Client: The residue that catches my eye is a leucine on one of the target's helices, close to an exposed strand edge. The target is carbon monoxide dehydrogenase subunit G from Candidatus Sysuiplasma superficiale, and I have a 63-residue minibinder for it.

Target sequence: MKFTGEFEVKADAGSVFDFLTDAHRMASLVPDVENMEVTESGDIRMTVRVGLSFIKGRFNLRMRILNRIPKSHAEIQGNGSGSGSSVDFHGYCDISEEQGRSRVKWSADVTIGGLAATMGSRMVQNASEKYIAQLVESFRKAFEK

Starting binder: MSLEEVVEEALEETKRIARFLVRSGAKRIEIEYDITEEEVRIRFEVEDAKGEPFILFLPVPRN

In silico complex, binder last:
């Protein structure tokens, strides 16, 4: 499944990039994080309690921020498992600055396996869209306070 | 779809999911049905192979 979008924030590209690449700041946007750690090598491990329309349970996630271009670009790659299901994801953000504002273009590619993959594709798509939209809005709101 | 047809579909979905869960090593499966004029809702309360709990919801709408 592929998801894309863009938004603007009233902040410089450096501030947006710093937020996007700060594991603890980004994790604070995720609902119901039970624990989180960043290893010495920069790997991020989280346990989250997922509450989608079709599944409720614990997921263990591993991810890494990579291919950083300061003020301009960052990527995330990771995987997770729990509650009979698996997820693999790869995403990126491109940041541009115009007239004191930053425009963020983002993309996420998500592959679902296990029990969730046996569910109706429309149901999984809709739940995923809703969850991702909530994360994007939380990110955007972090710059408006 | 008639209510009987929706219930039959829900039973088939129950078989499919329960079979998947057993093959995956689930230690406990509780299944509940909520049958209304508009849908059958199936709730699976599961303990996975490691004893970790999770809940799966599956609506089977009449349309």
């Amino acid at each position: 499944m592929k998801f894309t979008g863009e938004f603007e924030v009233k902040a410089d590209a450096g501030s947006v990039f710093d937020f996007l690449t700060d594991a603890h700041r980004m994790a604070s946007l995720v609902p119901d994080v039970e624990n989180m750690e960043v290893t010495e090598s920069g790997d991020i491990r989280m346990t989250v309690r997922v509450g989608l329309s079709f599944i409720k349970g614990r997921f263990n996630l591993r991810m890494r921020i990579l291919n950083r271009i300061p003020k301009s670009h960052a990527e995330i790659q990771g995987n997770g498992s729990g509650s009979g299901s698996s997820v693999d994801f790869h995403g990126y953000c491109d940041i541009s600055e115009e007239q004191g504002r930053s425009r963020v273009k983002w993309s996420a590619d998500v592959t679902i396996g296990g029990l969730a993959a046996t569910m109706g594709s429309r149901m999984v798509q809709n739940a995923s869209e809703k969850y991702i939209a909530q994360l994007v809005e939380s990110f955007r709101k972090a710059f408006e306070k | 779809m008639s209510l009987e047809e929706v219930v039959e579909e829900a039973l088939e979905e129950t078989k499919r999911i329960a079979r998947f869960l057993v093959r995956s090593g689930a230690k406990r499966i509780e299944i509940e049905y909520d049958i209304t004029e508009e849908e059958v809702r199936i709730r699976f309360e599961v303990e996975d192979a490691k004893g970790e709990p999770f809940i799966l919801f599956l609506p089977v709408p009449r349309n």

Consultant: That leucine is the target's L115. The structures and binding effects here are all computed, and would need experiments to confirm them.

The binder's third strand pairs with the target's edge, hydrogen bonding to the backbone of the target's F54 and K56. Its first helix lies against the target's L115 and T118. Each mutant is made from, and compared with, the best so far, which I call the working design.

Client: Give me a call on L to W at position 21: keep, cut, or indifferent?

Consultant: Cut; predicted binding worsens sharply. The binder's L21, on the first helix, only grazes the target's L115. With tryptophan there is no reliable model of the complex, so I can only infer that its double ring is too bulky.

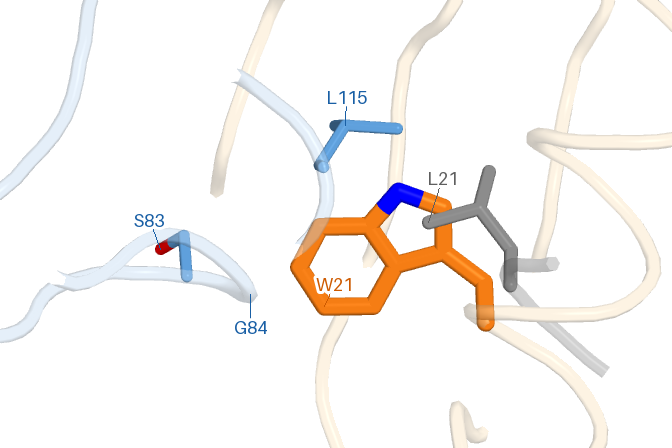
L to W at binder position 21, with the old side chain gray, the new one orange, and target S83, G84 and L115 blue. The close-ups each come from a single predicted structure, whose polar contacts are dashed; only those that persist from model to model count as bonds in the text.

Client: Tighter or looser binding after F to M at position 20, F to I at position 54 and F to Q at position 57?

Consultant: Far looser, by prediction. The binder's F20 rests on the target's G114, L115 and T118. Its F54 meets the target's I55, S83, G84 and L115, and its F57 lies against the target's F54 and K56. With all these rings gone, no dependable arrangement emerges, and I cannot blame any single replacement.

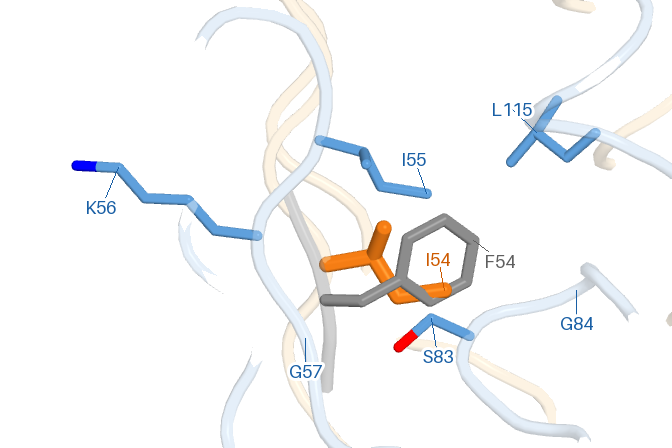
F to I at binder position 54, with target I55, K56, G57, S83, G84 and L115.

Client: Does L to I at position 21 leave binding unchanged?

Consultant: No, predicted binding goes up, and this becomes the working design. Isoleucine settles against the target's L115, which leucine hardly reached. Meanwhile the binder's F20 leaves the target's G114, and its L56 leaves the target's F54. Given the tryptophan result, shape seems to count here: isoleucine is the same size as leucine but branches nearer the backbone.

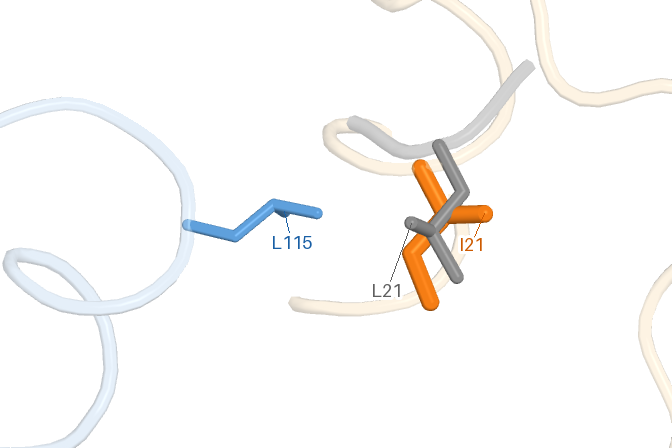
L to I at binder position 21, with target L115.

Client: Can you tell me whether R to P at position 16 improves or worsens binding?

Consultant: It is expected to worsen it greatly. The binder's R16 hydrogen bonds to the backbone of the target's T118, and the proline mutant yields no credible complex. Proline cannot donate that bond, and it may also distort the first helix.

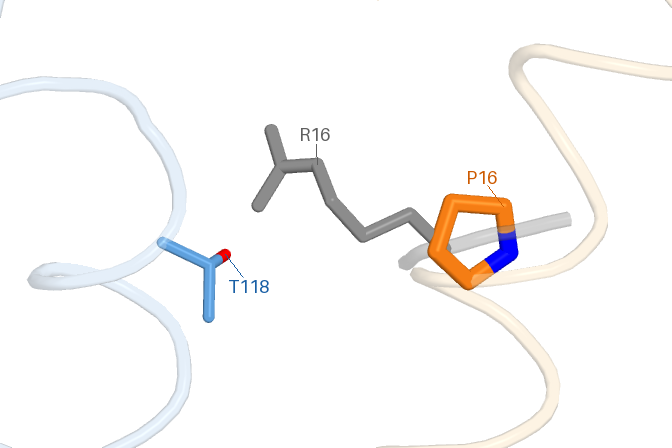
R to P at binder position 16, with target T118.

Client: Is L to S at position 58 a stronger binder than the working design, or a weaker one?

Consultant: A stronger one in the predictions, so it is carried forward. The binder's L58, on the third strand, leans on the target's M119, which serine scarcely reaches. The binder's F57 gains contact with the target's S53, while its F20 loses the target's L115. Perhaps a smaller side chain lets the strand seat better, though the contacts do not settle that.

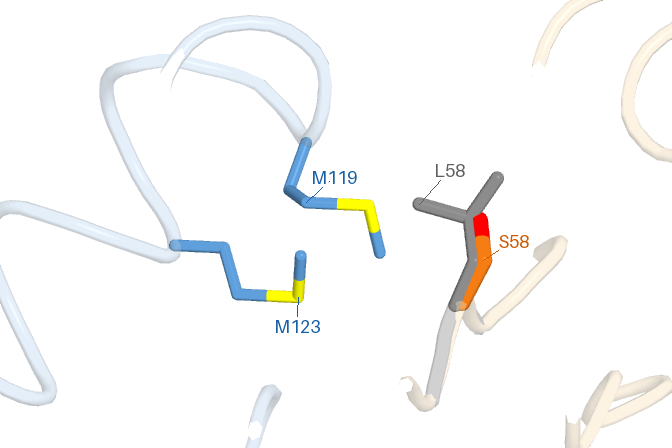
L to S at binder position 58, with target M119 and M123.

Client: Is complex formation favored or disfavored by I to V at position 17, E to D at position 37 and I to E at position 55?

Consultant: Favored, as computed, and all three join the working design. On the first helix, V17 has only a faint contact with the target's M119, where isoleucine packed against it. Position 37, in a loop, makes no lasting target contact either way. E55 keeps the bond to the target's K56, which runs between backbones. Glutamate near lysine could be electrostatically helpful, but no salt bridge appears, and no single replacement can take the credit.

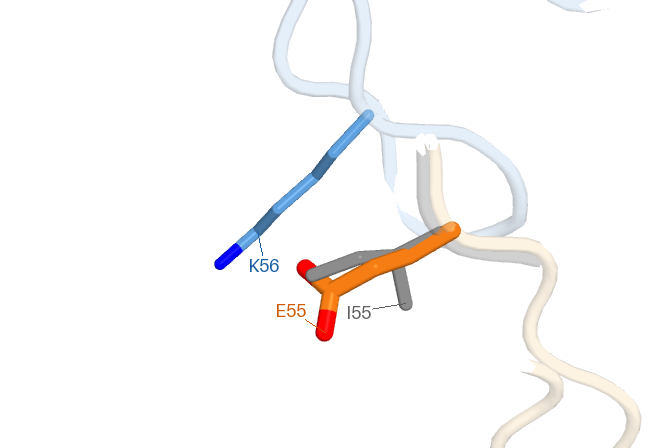
I to E at binder position 55, with target K56.

Client: What is your call on F to L at position 57?

Consultant: Cut; predicted binding falls a long way. Leucine keeps the backbone bond to the target's F54 and still touches its S53 and F54, but loses its K56, which the binder's E55 now contacts. A broad aromatic ring probably covers this edge, including the lysine's hydrocarbon stem, better than leucine can.

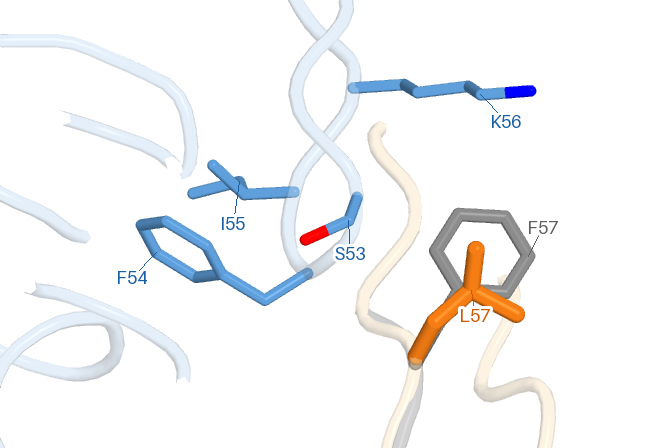
F to L at binder position 57, with target S53, F54, I55 and K56.

Client: Tighter or looser after E to D at position 52, F to I at position 54 and L to A at position 56?

Consultant: Much looser, in the model. Along the binder's third strand, E52 forms a salt bridge with the target's R58, F54 sits on the target's S83 and L115, and L56 nestles among the target's I55, L115 and M119. The mutant has no trustworthy placement. Each side chain shrinks, plausibly costing reach and nonpolar cover, but their shares cannot be separated.

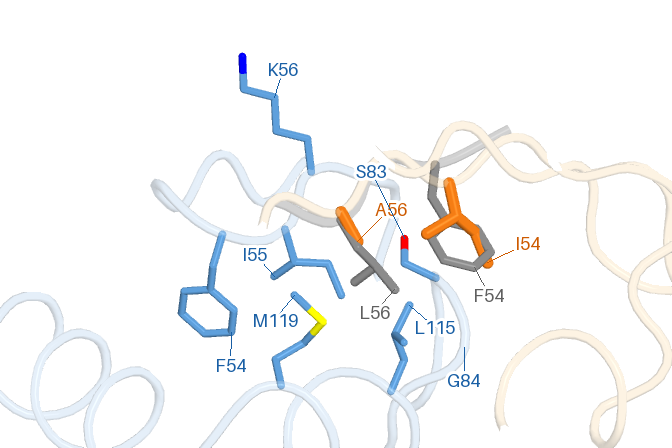
F to I at binder position 54 and L to A at position 56, with target F54, I55, K56, S83, G84, L115 and M119.

Client: Does E to I at position 47 leave binding unchanged?

Consultant: Yes, essentially unchanged in the prediction, so the working design stays. Neither side chain at this spot on the binder's second strand steadily touches the target, so the added hydrophobic surface seems to have no partner.

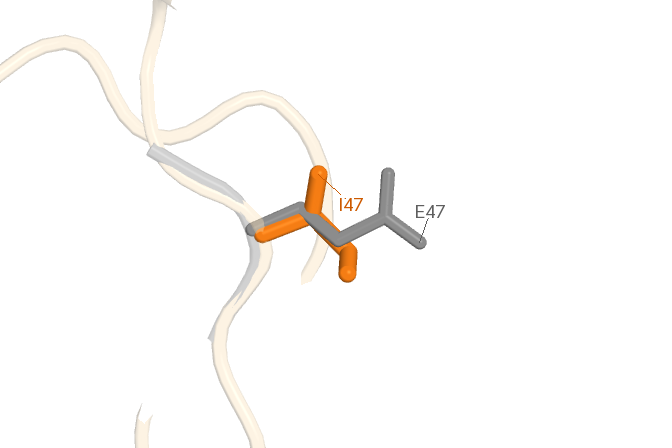
E to I at binder position 47, with no target residue near enough to draw.

Client: Does E to D at position 32 improve or worsen binding?

Consultant: Neither; the estimate looks neutral, and E32 stays. The replacement shortens an acidic side chain on the binder's first strand, which makes no persistent target contact before or after.

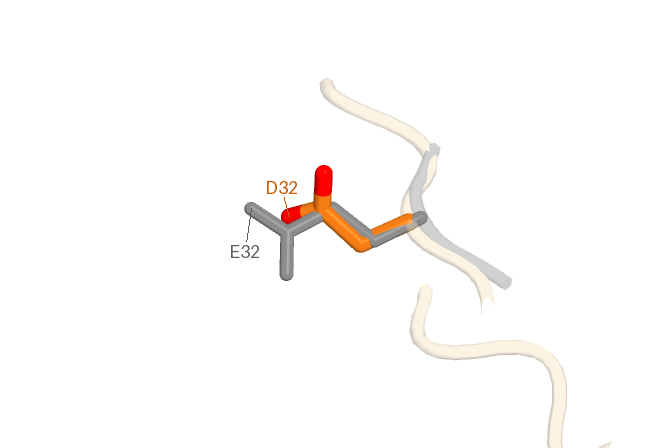
E to D at binder position 32, with no target residue within drawing range.

Client: Stronger or weaker with R to K at position 16, F to E at position 54 and L to M at position 56?

Consultant: A far weaker binder is predicted, with no convincing complex to inspect. The replacements alter the binder's hydrogen bond donor to the target's T118, its ring on the target's S83 and L115, and its leucine against the target's I55, L115 and M119. A charge beside L115 looks chemically unfavorable, but this mutant does not isolate it.

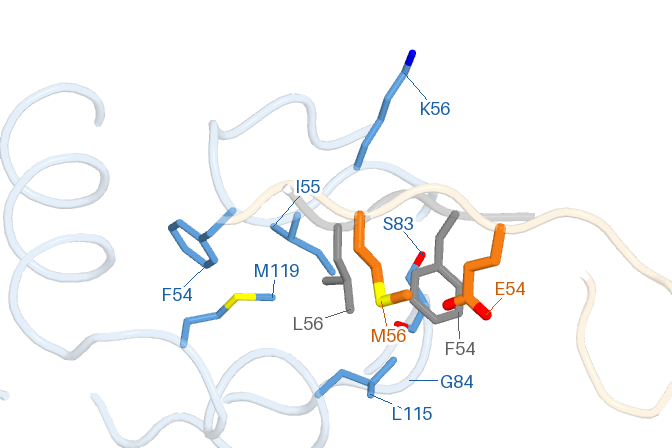
F to E at binder position 54 and L to M at position 56, with target F54, I55, K56, S83, G84, L115 and M119.

Client: Is complex formation favored or disfavored by L to K at position 3?

Consultant: Neither; computed formation is about the same, and L3 remains. This end of the binder's first helix does not engage the target with either residue, which probably explains why the new charge is tolerated.

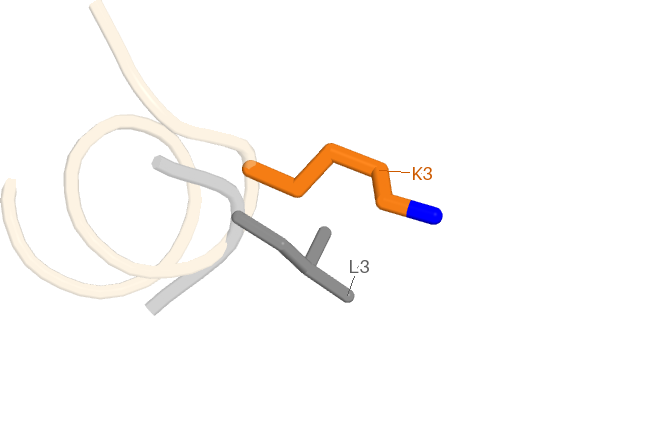
L to K at binder position 3, with no target residue close enough to show.

Client: Keep, cut, or indifferent on L to F at position 56?

Consultant: Cut; modelled binding worsens. The ring retains leucine's contacts with the target's I55, L115 and M119 and adds the target's F54, while the binder's F20 regains the target's G114 and L115. However, the binder's R16 loses its bond to the target's T118, its S24 comes off the target's L115, and its F57 leaves the target's S53. The extra bulk apparently shifts the binder, costing more than the new contacts return.

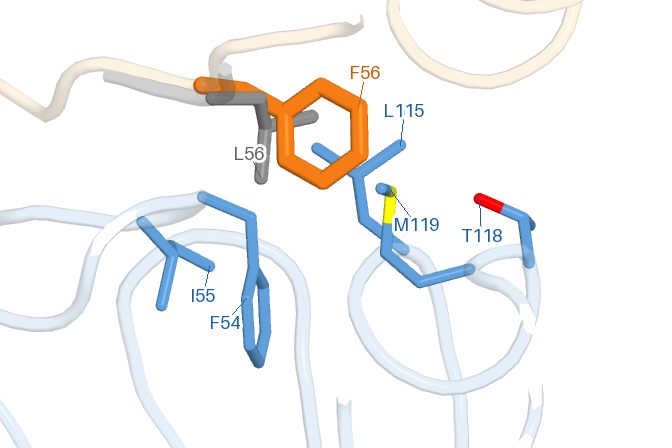
L to F at binder position 56, with target F54, I55, L115, T118 and M119.

Client: Tighter or looser after F to Y at position 20?

Consultant: Neither, really, as predicted, so F20 stays. Both rings rest on the target's T118, and the added hydroxyl makes no evident new interaction.

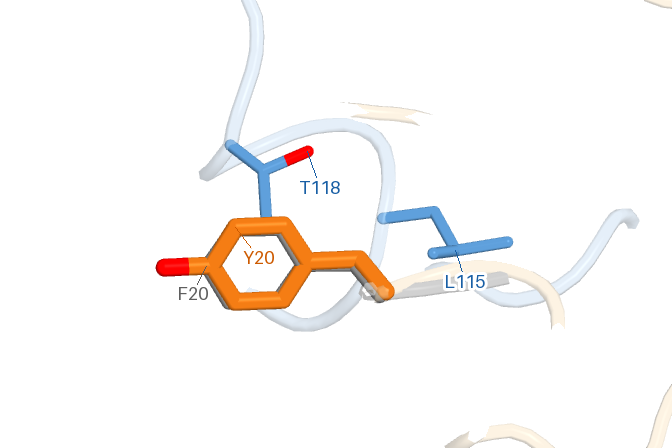
F to Y at binder position 20, with target L115 and T118.

Client: Is binding unchanged by R to K at position 41, L to F at position 56 and F to I at position 57?

Consultant: No, predicted binding drops steeply. On the binder's second strand, K41 loses arginine's marginal contact with the target's S53. The binder's I57 keeps its backbone bond but no longer packs against the target's S53, F54 or K56. F56 again adds the target's F54, with the same shifts at binder positions 16, 20 and 24, and the binder's P59 leaves the target's M123. The loss exceeds that of F56 alone, which fits a need for the ring at 57, though K41 may contribute.

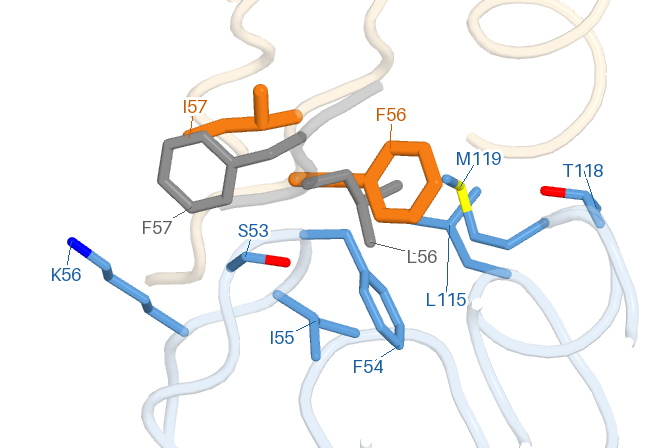
L to F at binder position 56 and F to I at position 57, with target S53, F54, I55, K56, L115, T118 and M119.

Client: Does R to K at position 16, by itself, improve or worsen binding?

Consultant: It worsens predicted binding severely. Lysine keeps the charge but loses the bond to the target's T118 backbone and holds no other steady contact. The binder's S24 also slips off the target's L115. Arginine's reach and forked hydrogen bonding group seem to matter, which fits the proline result too.

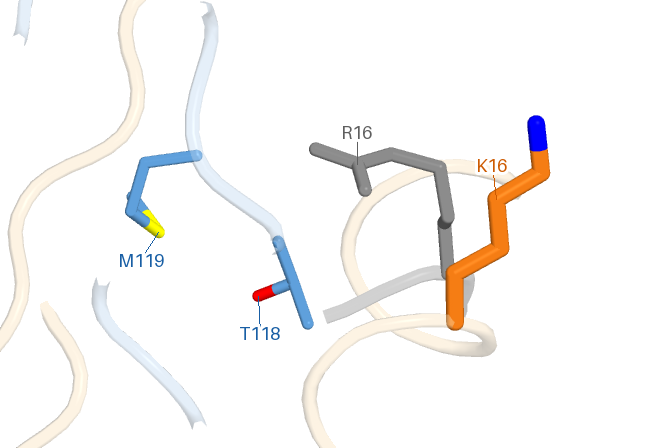
R to K at binder position 16, with target T118 and M119.

Client: Stronger or weaker with F to Q at position 20?

Consultant: Neither; it is expected to bind equivalently, so the working design stands. Glutamine lies against the target's T118 as phenylalanine does, suggesting that this contact needs no aromatic ring.

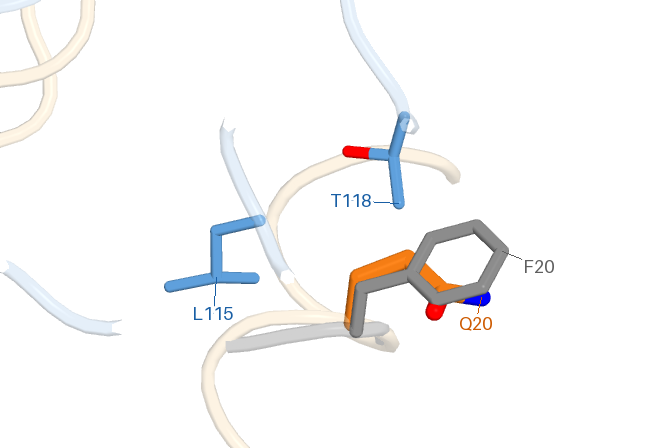
F to Q at binder position 20, with target L115 and T118.

Client: Which design comes out best overall?

Consultant: The working design, carrying V17, I21, D37, E55 and S58. It is predicted to bind far better than the start, with a confidently modelled interface.

Final binder: MSLEEVVEEALEETKRVARFIVRSGAKRIEIEYDITDEEVRIRFEVEDAKGEPFELFSPVPRN

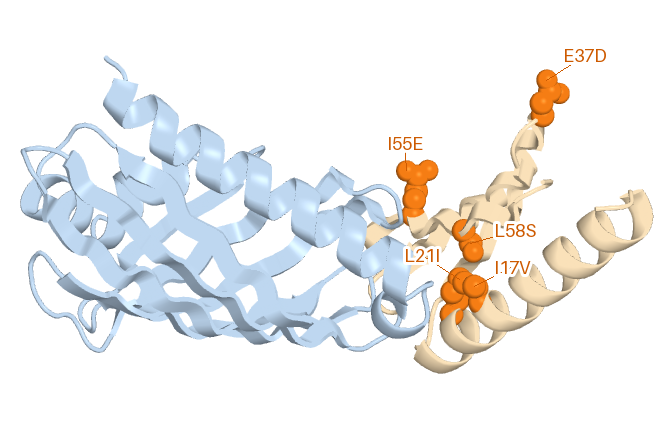
The final complex, with the target pale blue, the binder pale orange, and side chains that differ from the start as orange spheres.

Client: So what does this target want from a binder?

Consultant: The predictions favor a strand paired with the target's edge through binder positions 55 and 57, with phenylalanine at 57 covering the target's S53, F54 and K56. Around the target's L115 they favor closely fitted nonpolar side chains, isoleucine at 21 and leucine at 56. They also favor arginine at 16 for the target's T118 backbone, and a small serine over leucine at 58.

The binder's F54 and its E52 salt bridge to the target's R58 look worth retaining, though neither is changed alone. Position 20 accepts aromatic or polar side chains, and the replacements at 3, 32 and 47 make little difference. The predictions argue against tryptophan at 21, phenylalanine at 56, an aliphatic substitute at 57, and lysine or proline at 16.